The target is the sulfur carrier subunit of molybdopterin synthase from Candidatus Schekmanbacteria, or possibly one domain of it. Its site is a largely hydrophobic face of beta strands, bordered by loops. The binder is an antibody Fv, and numbering runs sequentially along each chain shown.

Target sequence: MKVQVHLFANLVKYAPEGRNPFSVKLKPGACVKDLIRHLGIPPEQGKIILVNGRHSNEDTALSEGDEVVFMTLVEGG

Starting heavy and light chains: VH: EVQLQQSGPELVKPGASVKISCKASGYTFTKDDMNWVKQSHGKNLEWIGLINPKNGDTRYNQKFKGKATLTVDKSSRTAYMELLSLTSEDSAVYYCARETHYLGVFDVWGAGTTVTVSS VL: DIQMTQTTSSLSASLGDRVTISCRASQDIEFFLHWYQQKPDGTVNLLIFYIDILQSGVPSRFSGSGSGTDYSLTISNLEQEDIATYFCQQRYTDVYTFGGGTKLEIK

The target's strands contribute H6, F8, I48, L50, E67, V69 and M71 to the site, and its loops add N52, G53, H55 and V74. Every structure and binding change here is a computed prediction, not an observation.

## Light D52T

Light D52, in CDR-L2, only grazes target V74. Is the predicted effect of D52T on affinity enhancing, neutral or detrimental?

Enhancing, the prediction says, and this mutant becomes the working design. Threonine also just grazes V74, while light F32 loosens against target H55, so the contacts do not explain the gain. Removing a charge beside a hydrophobic residue may help.

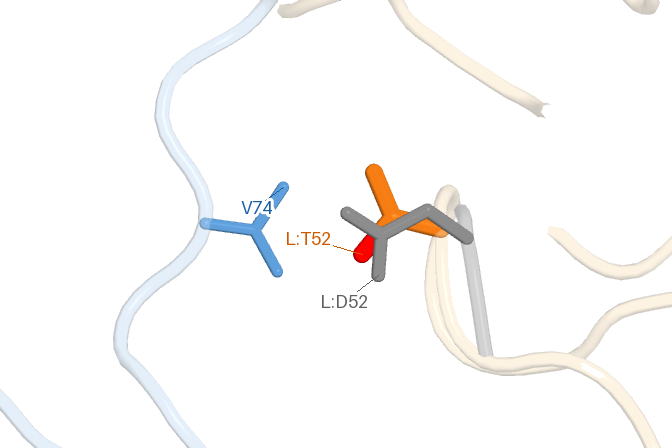
Light D52T is shown near target V74, with the old side chain gray, the new one orange and the target blue. Dashes in these pictures mark polar contacts in a single prediction; some don't hold up in repeat predictions, and the text doesn't count them.

## Light Y50V

Light Y50, also in CDR-L2, lies against target L50 and M71. In which direction is Y50V expected to shift affinity?

Downward: predicted affinity drops, and tyrosine stays. Valine keeps M71 but loses L50, which suggests that it is too short to span this hydrophobic patch.

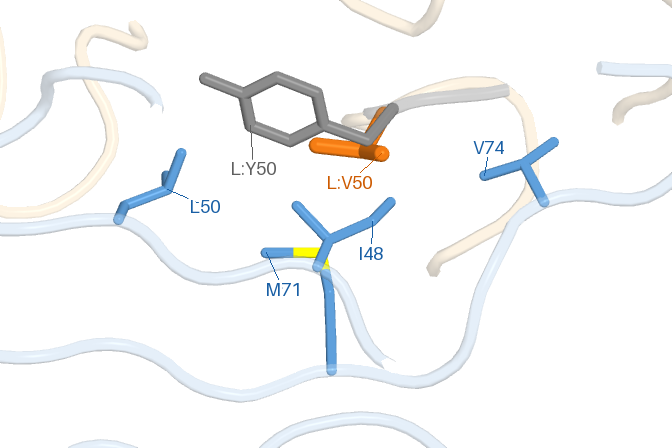
Light Y50V is shown with target I48, L50, M71 and V74.

## Light F49S

Light F49 is a framework residue resting on target F8. Assume F49S is introduced: is binding predicted to drop?

Yes, it is predicted to drop steeply, and the edit is discarded. Serine makes no lasting contact with the target. A small polar group probably cannot replace the packing of one aromatic ring against another.

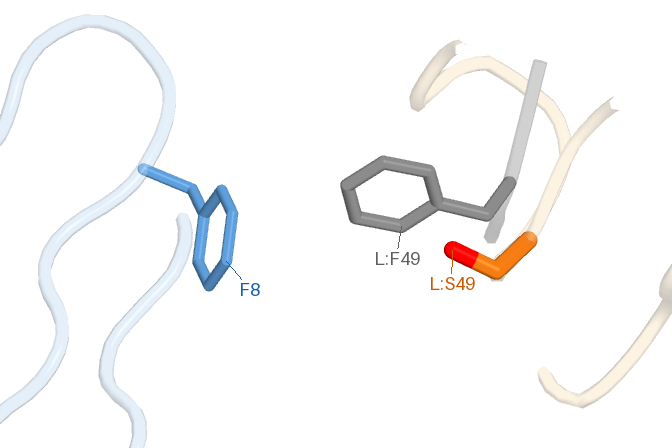
Light F49S is shown beside target F8.

## Heavy Y102F with light F32L, Y50P and R91H

Heavy Y102, in CDR-H3, touches target H6 and V69. Light Y50 covers target L50 and M71, while light F32 and R91 only brush target H55 and G53, respectively. Together, are heavy Y102F and light F32L, Y50P and R91H predicted to be enhancing, neutral or detrimental?

Detrimental to computed affinity, so none is kept. Heavy F102 adds target E67 and a backbone hydrogen bond to target G53, whose backbone also bonds to light H91. Light L32 settles against target I48 and H55, as light F31 leaves H55. Light P50 trades target L50 for I48, and heavy R59 comes near the like charge of target R54. The lost packing or the repulsion may outweigh the gains, but no single edit can be blamed.

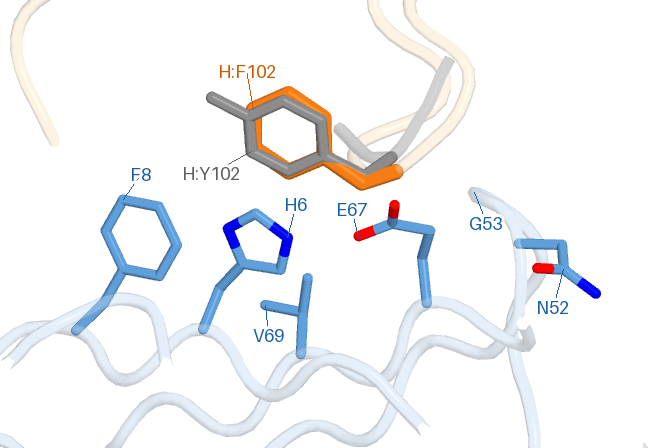
Heavy Y102F is shown with target H6, G53, E67 and V69.

## Light I51V

In the working design, light I51 has no stable contact with the target. Which way does I51V move predicted affinity?

Neither way: it is expected to stay about level, and isoleucine remains. Valine makes no stable contact either, so the missing methyl group probably matters little. Elsewhere, light F32 picks up target L50 and H55 as light F31 lets go of H55.

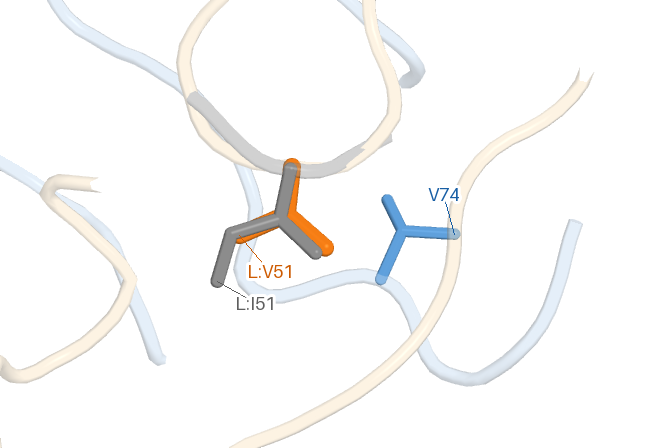
Light I51V is shown near target V74.

## Light F31Y and Y50L

Light F31, in CDR-L1, contacts target I48, H55 and L73, and light Y50 spans target L50 and M71. Suppose F31Y and Y50L are both made: is binding predicted to drop?

Yes, a large drop is predicted, and both are set aside. Light Y31 gains a hydrogen bond to H55 but loses L73, and the new leucine reaches only M71. Heavy Y102 gains a backbone bond to target G53 and loses target V69. Thinner hydrophobic packing is a plausible cause, though the two edits cannot be separated.

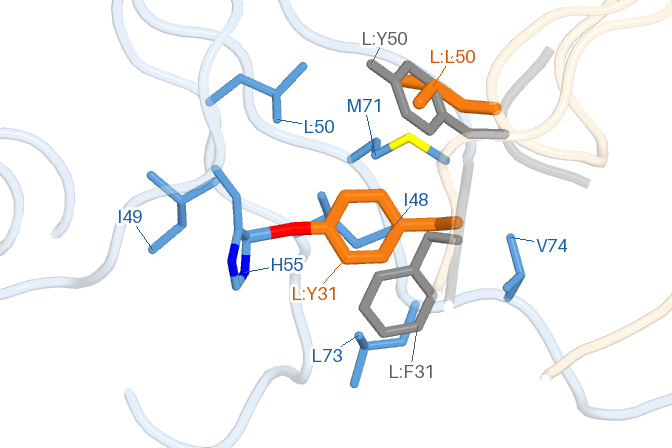
Light F31Y and Y50L are shown with target I48, L50, H55, M71 and L73.

## Light F49Y

Return to light F49 and its partner, target F8. F49Y adds only a hydroxyl. Would you class its predicted effect as enhancing, neutral or detrimental?

Strongly detrimental to modelled affinity, so phenylalanine stays. Tyrosine hardly reaches F8, and light I53 loses F8 too, although light F32 gains target H55. The spot seems to have little tolerance for extra bulk or a polar group.

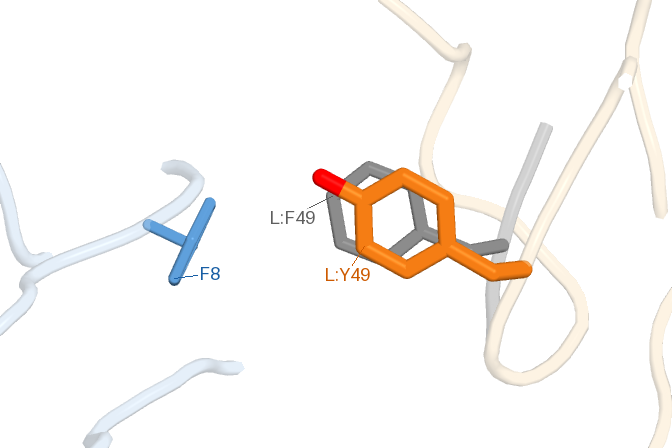
Light F49Y is shown beside target F8.

## Heavy Y102R

Heavy Y102 sits on target H6 and V69, close to the target's acidic E67. In which direction would Y102R shift computed affinity?

Far downward, by prediction, and the mutant is dropped. Yet arginine touches all three residues and hydrogen bonds to H6 and, through its backbone, to target G53. Light D94 even gains a salt bridge with target R54. These contacts do not account for the loss; partly burying a flexible, charged side chain may cost more than they return.

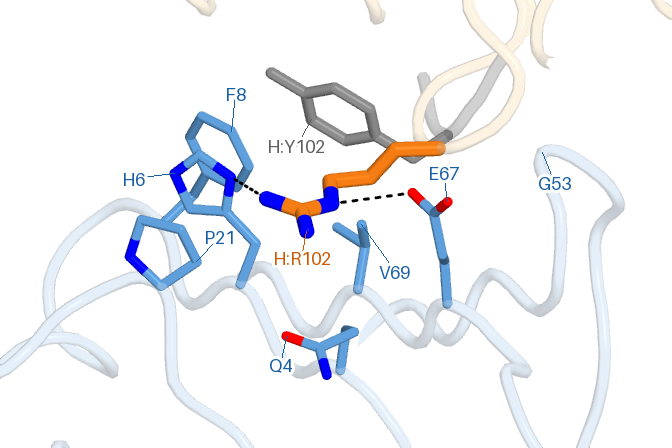
Heavy Y102R is shown with target H6, G53, E67 and V69.

## Heavy T100L and G104N

Heavy T100 and G104 lie in CDR-H3, neither in steady contact with the target. If T100L and G104N are introduced, is binding predicted to drop?

No, it is predicted to rise, and both enter the working design. Heavy N104 lies against target G53 and hydrogen bonds to its backbone, while heavy L100 stays off the target. Glycine leaves its backbone accessible to an amide, so N104 is a plausible source of the gain, but L100 could contribute by shaping the loop.

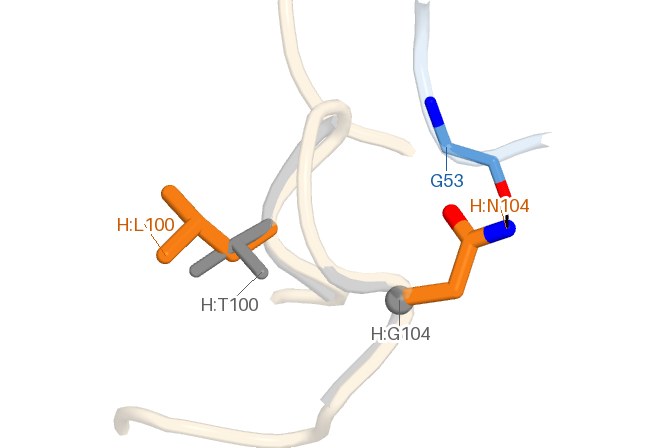
Heavy G104N and T100L are shown with target G53.

## Heavy Y102L with light I53V

Heavy Y102 now touches target H6, E67 and V69, and light I53, in CDR-L2, bridges target F8 and M71. Is the expected effect of Y102L with I53V enhancing, neutral or detrimental?

Very detrimental to predicted affinity, and neither is kept. Leucine retains the tyrosine's partners, and heavy K31 gains a salt bridge to E67, but valine only skims F8 and M71. Looser packing there may be responsible, as may the loss of the ring at heavy 102.

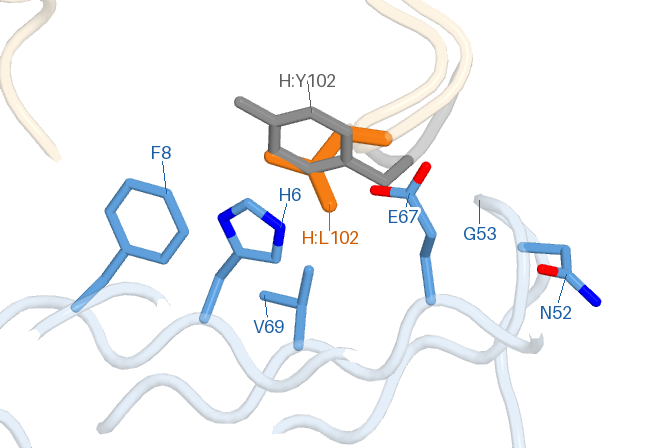
Heavy Y102L is shown with target H6, E67 and V69.

## Heavy Y102F and L103D

Heavy Y102 meets target H6, E67 and V69, and its neighbour L103 nestles against target F8 and V69. Which way do Y102F and L103D send predicted affinity?

Sharply downward in the computation, so the working design stands. The mutant cannot be placed on the target with confidence, leaving no contacts to interpret. A carboxylate facing hydrophobic F8 and V69 is the natural suspect, though L103D is not tested alone.

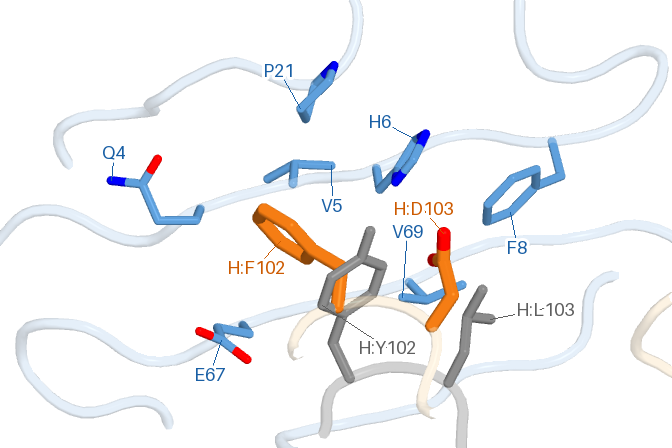
Heavy Y102F and L103D are shown with target H6, F8, E67 and V69.

## Heavy N55S and E99M with light F32H and R91N

Heavy N55 in CDR-H2, heavy E99 in CDR-H3 and light R91 in CDR-L3 have no stable target contact at this point, and light F32 just brushes target H55. Assume heavy N55S and E99M arrive with light F32H and R91N: is binding predicted to drop?

No, a rise is predicted, and all four join the working design. Light H32 still just brushes H55, the other three remain out of steady contact, and heavy Y102 loses target E67. The contacts offer no explanation; an indirect effect on loop shape or charge is possible.

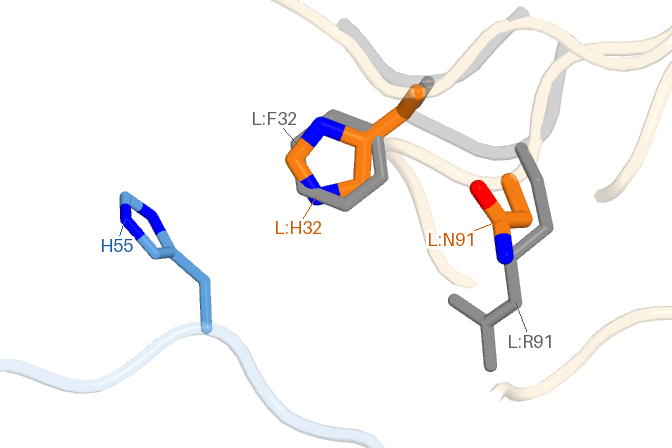
Light F32H and R91N are shown with target H55.

## Heavy Y102H with light F31Y, T52W and I53Y

Heavy Y102 rests on target H6 and V69, light F31 on target I48 and H55, light T52 on target V74, and light I53 on target F8 and M71. How would you class the predicted effect of heavy Y102H with light F31Y, T52W and I53Y: enhancing, neutral or detrimental?

About neutral for computed affinity, so the edits are not adopted. Light W52 adds target L73 and a hydrogen bond to the V74 backbone. Light Y53 keeps F8 and M71, adds target A9 and V74, and bonds to the backbone of target T72. Light Y31 exchanges H55 for L73. Heavy H102 gains target E67, while heavy H101 swaps its hydrogen bond to E67 for one to target N52, and heavy R59 nears target R54. Gains and costs may simply cancel.

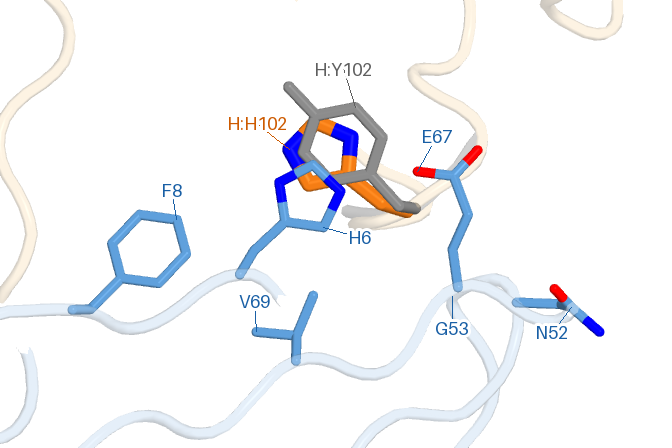
Heavy Y102H is shown with target H6, N52, E67 and V69.

## Light F49P and Y50R

Light F49 holds target F8, and light Y50 holds target L50 and M71. In which direction are F49P and Y50R expected to move affinity?

Downward, with a large predicted loss, and both are rejected. No reliable bound arrangement emerges. Replacing two adjacent rings with a backbone-constraining proline and a charged arginine probably spoils the match to this hydrophobic surface.

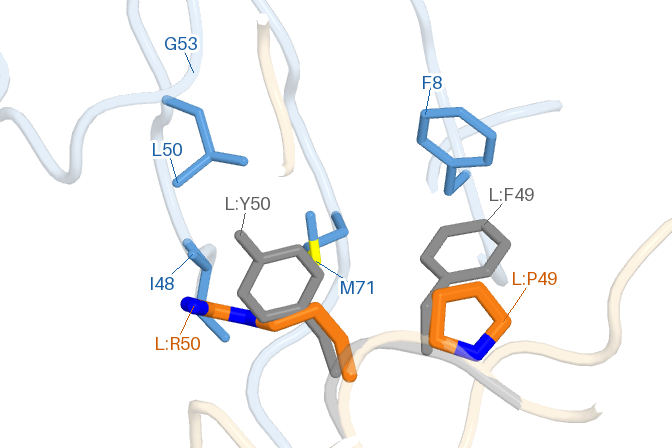
Light F49P and Y50R are laid onto the working design's pose, with target F8, L50 and M71.

## Heavy M99E, L100I and H101S with light I53N

Heavy M99 and L100 make no steady target contact. Heavy H101 bonds backbone to backbone with target G53, and both touches and hydrogen bonds to target E67. Light I53 bridges target F8 and M71. With heavy M99E, L100I and H101S plus light I53N, is binding predicted to drop?

Yes, it is predicted to fall, and none is carried forward. Heavy E99 and I100 stay off the target. Heavy S101 keeps the G53 bond but loses E67, which heavy Y102 now touches, and light N53 loses F8. A polar asparagine may suit that greasy patch poorly, but this mutant cannot assign the blame.

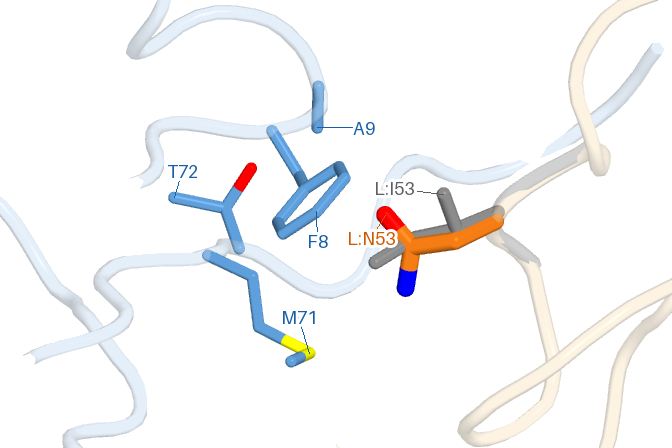
Light I53N is shown with target F8, A9, M71 and T72.

## Heavy H101S

Now take heavy H101 by itself, with its bonds to target G53 and E67. Is H101S predicted to be enhancing, neutral or detrimental?

Neutral: modelled affinity hardly changes, and histidine stays. Serine keeps both hydrogen bonds, heavy Y102 takes over the packing on E67, and light T52 loses target V74. The histidine ring appears dispensable, which points to the other edits, or their combination, for the previous mutant's loss.

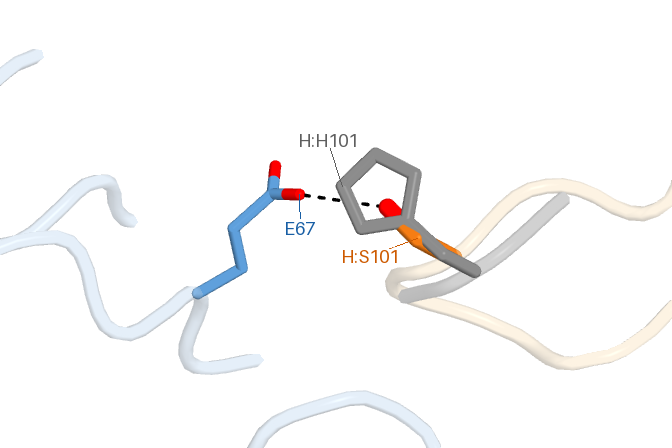
Heavy H101S is shown beside target E67.

## Light F49G

Light F49G removes the whole side chain that lies on target F8. Which way does predicted affinity go?

Downward, as computed, and phenylalanine is retained. Glycine has no lasting target contact, and light I53 slips off target M71. Losing the ring is the likely cause, though the contacts do not say why the predicted penalty is milder than those of serine and tyrosine in an earlier working design.

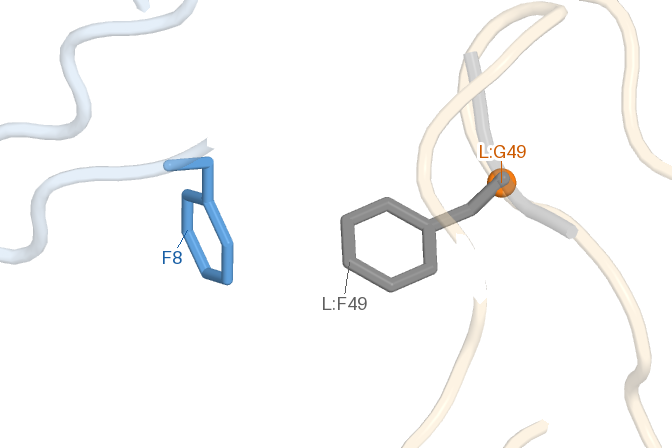
Light F49G is shown beside target F8.

## Light T52V

Light T52 leans on target V74. Assume T52V replaces its hydroxyl with a methyl group: is binding predicted to drop?

No, it is predicted to stay about level, and threonine remains. Valine touches target L73 instead, and heavy Y102 regains target E67. One small hydrophobic contact seems to substitute for another.

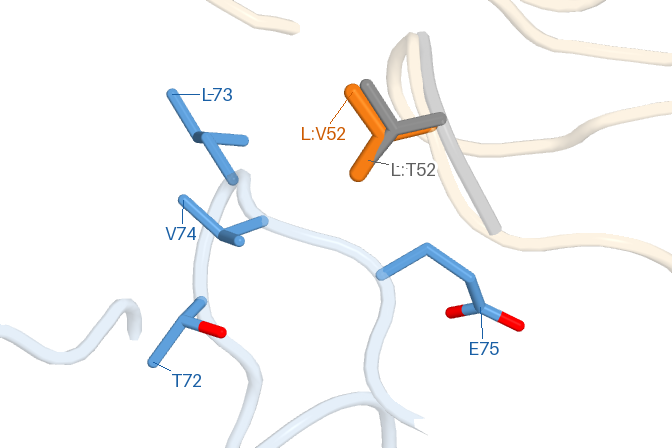
Light T52V is shown with target T72, L73, V74 and E75.

## The resulting design

The best design overall carries heavy N55S, E99M, T100L and G104N with light F32H, D52T and R91N. It is predicted to bind far better than the start, and its interface is modelled with confidence.

Its sequences: VH: EVQLQQSGPELVKPGASVKISCKASGYTFTKDDMNWVKQSHGKNLEWIGLINPKSGDTRYNQKFKGKATLTVDKSSRTAYMELLSLTSEDSAVYYCARMLHYLNVFDVWGAGTTVTVSS VL: DIQMTQTTSSLSASLGDRVTISCRASQDIEFHLHWYQQKPDGTVNLLIFYITILQSGVPSRFSGSGSGTDYSLTISNLEQEDIATYFCQQNYTDVYTFGGGTKLEIK

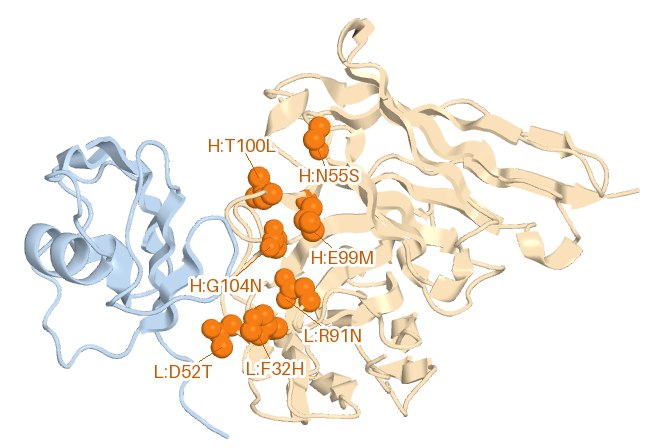
The whole final complex is shown with the target pale blue, the binder pale orange and the side chains that differ from the start as orange spheres.

So what does this target want from a binder? The predictions favor close hydrophobic cover of target F8, L50 and M71. That means phenylalanine at light 49, where even tyrosine fares badly, and tyrosine at light 50, whose replacements never hold target L50. Light 53 seems to need enough nonpolar bulk to bridge F8 and M71, as isoleucine and tyrosine do. Light F31 extends the cover to target I48 and H55, and heavy L103 lies across target F8 and V69, though these last three binder positions are only changed alongside other edits.

Around that core, the predictions favor hydrogen bonds to the backbone of target G53, from heavy N104 and from the main chain of heavy 101, where histidine or serine can also bond to target E67. They favor keeping a ring such as tyrosine at heavy 102, over target H6 and V69, and an uncharged residue such as threonine or valine at light 52. They argue against shrinking the core side chains, putting charged or small polar groups on the hydrophobic face, and assuming that extra contacts alone make a better design.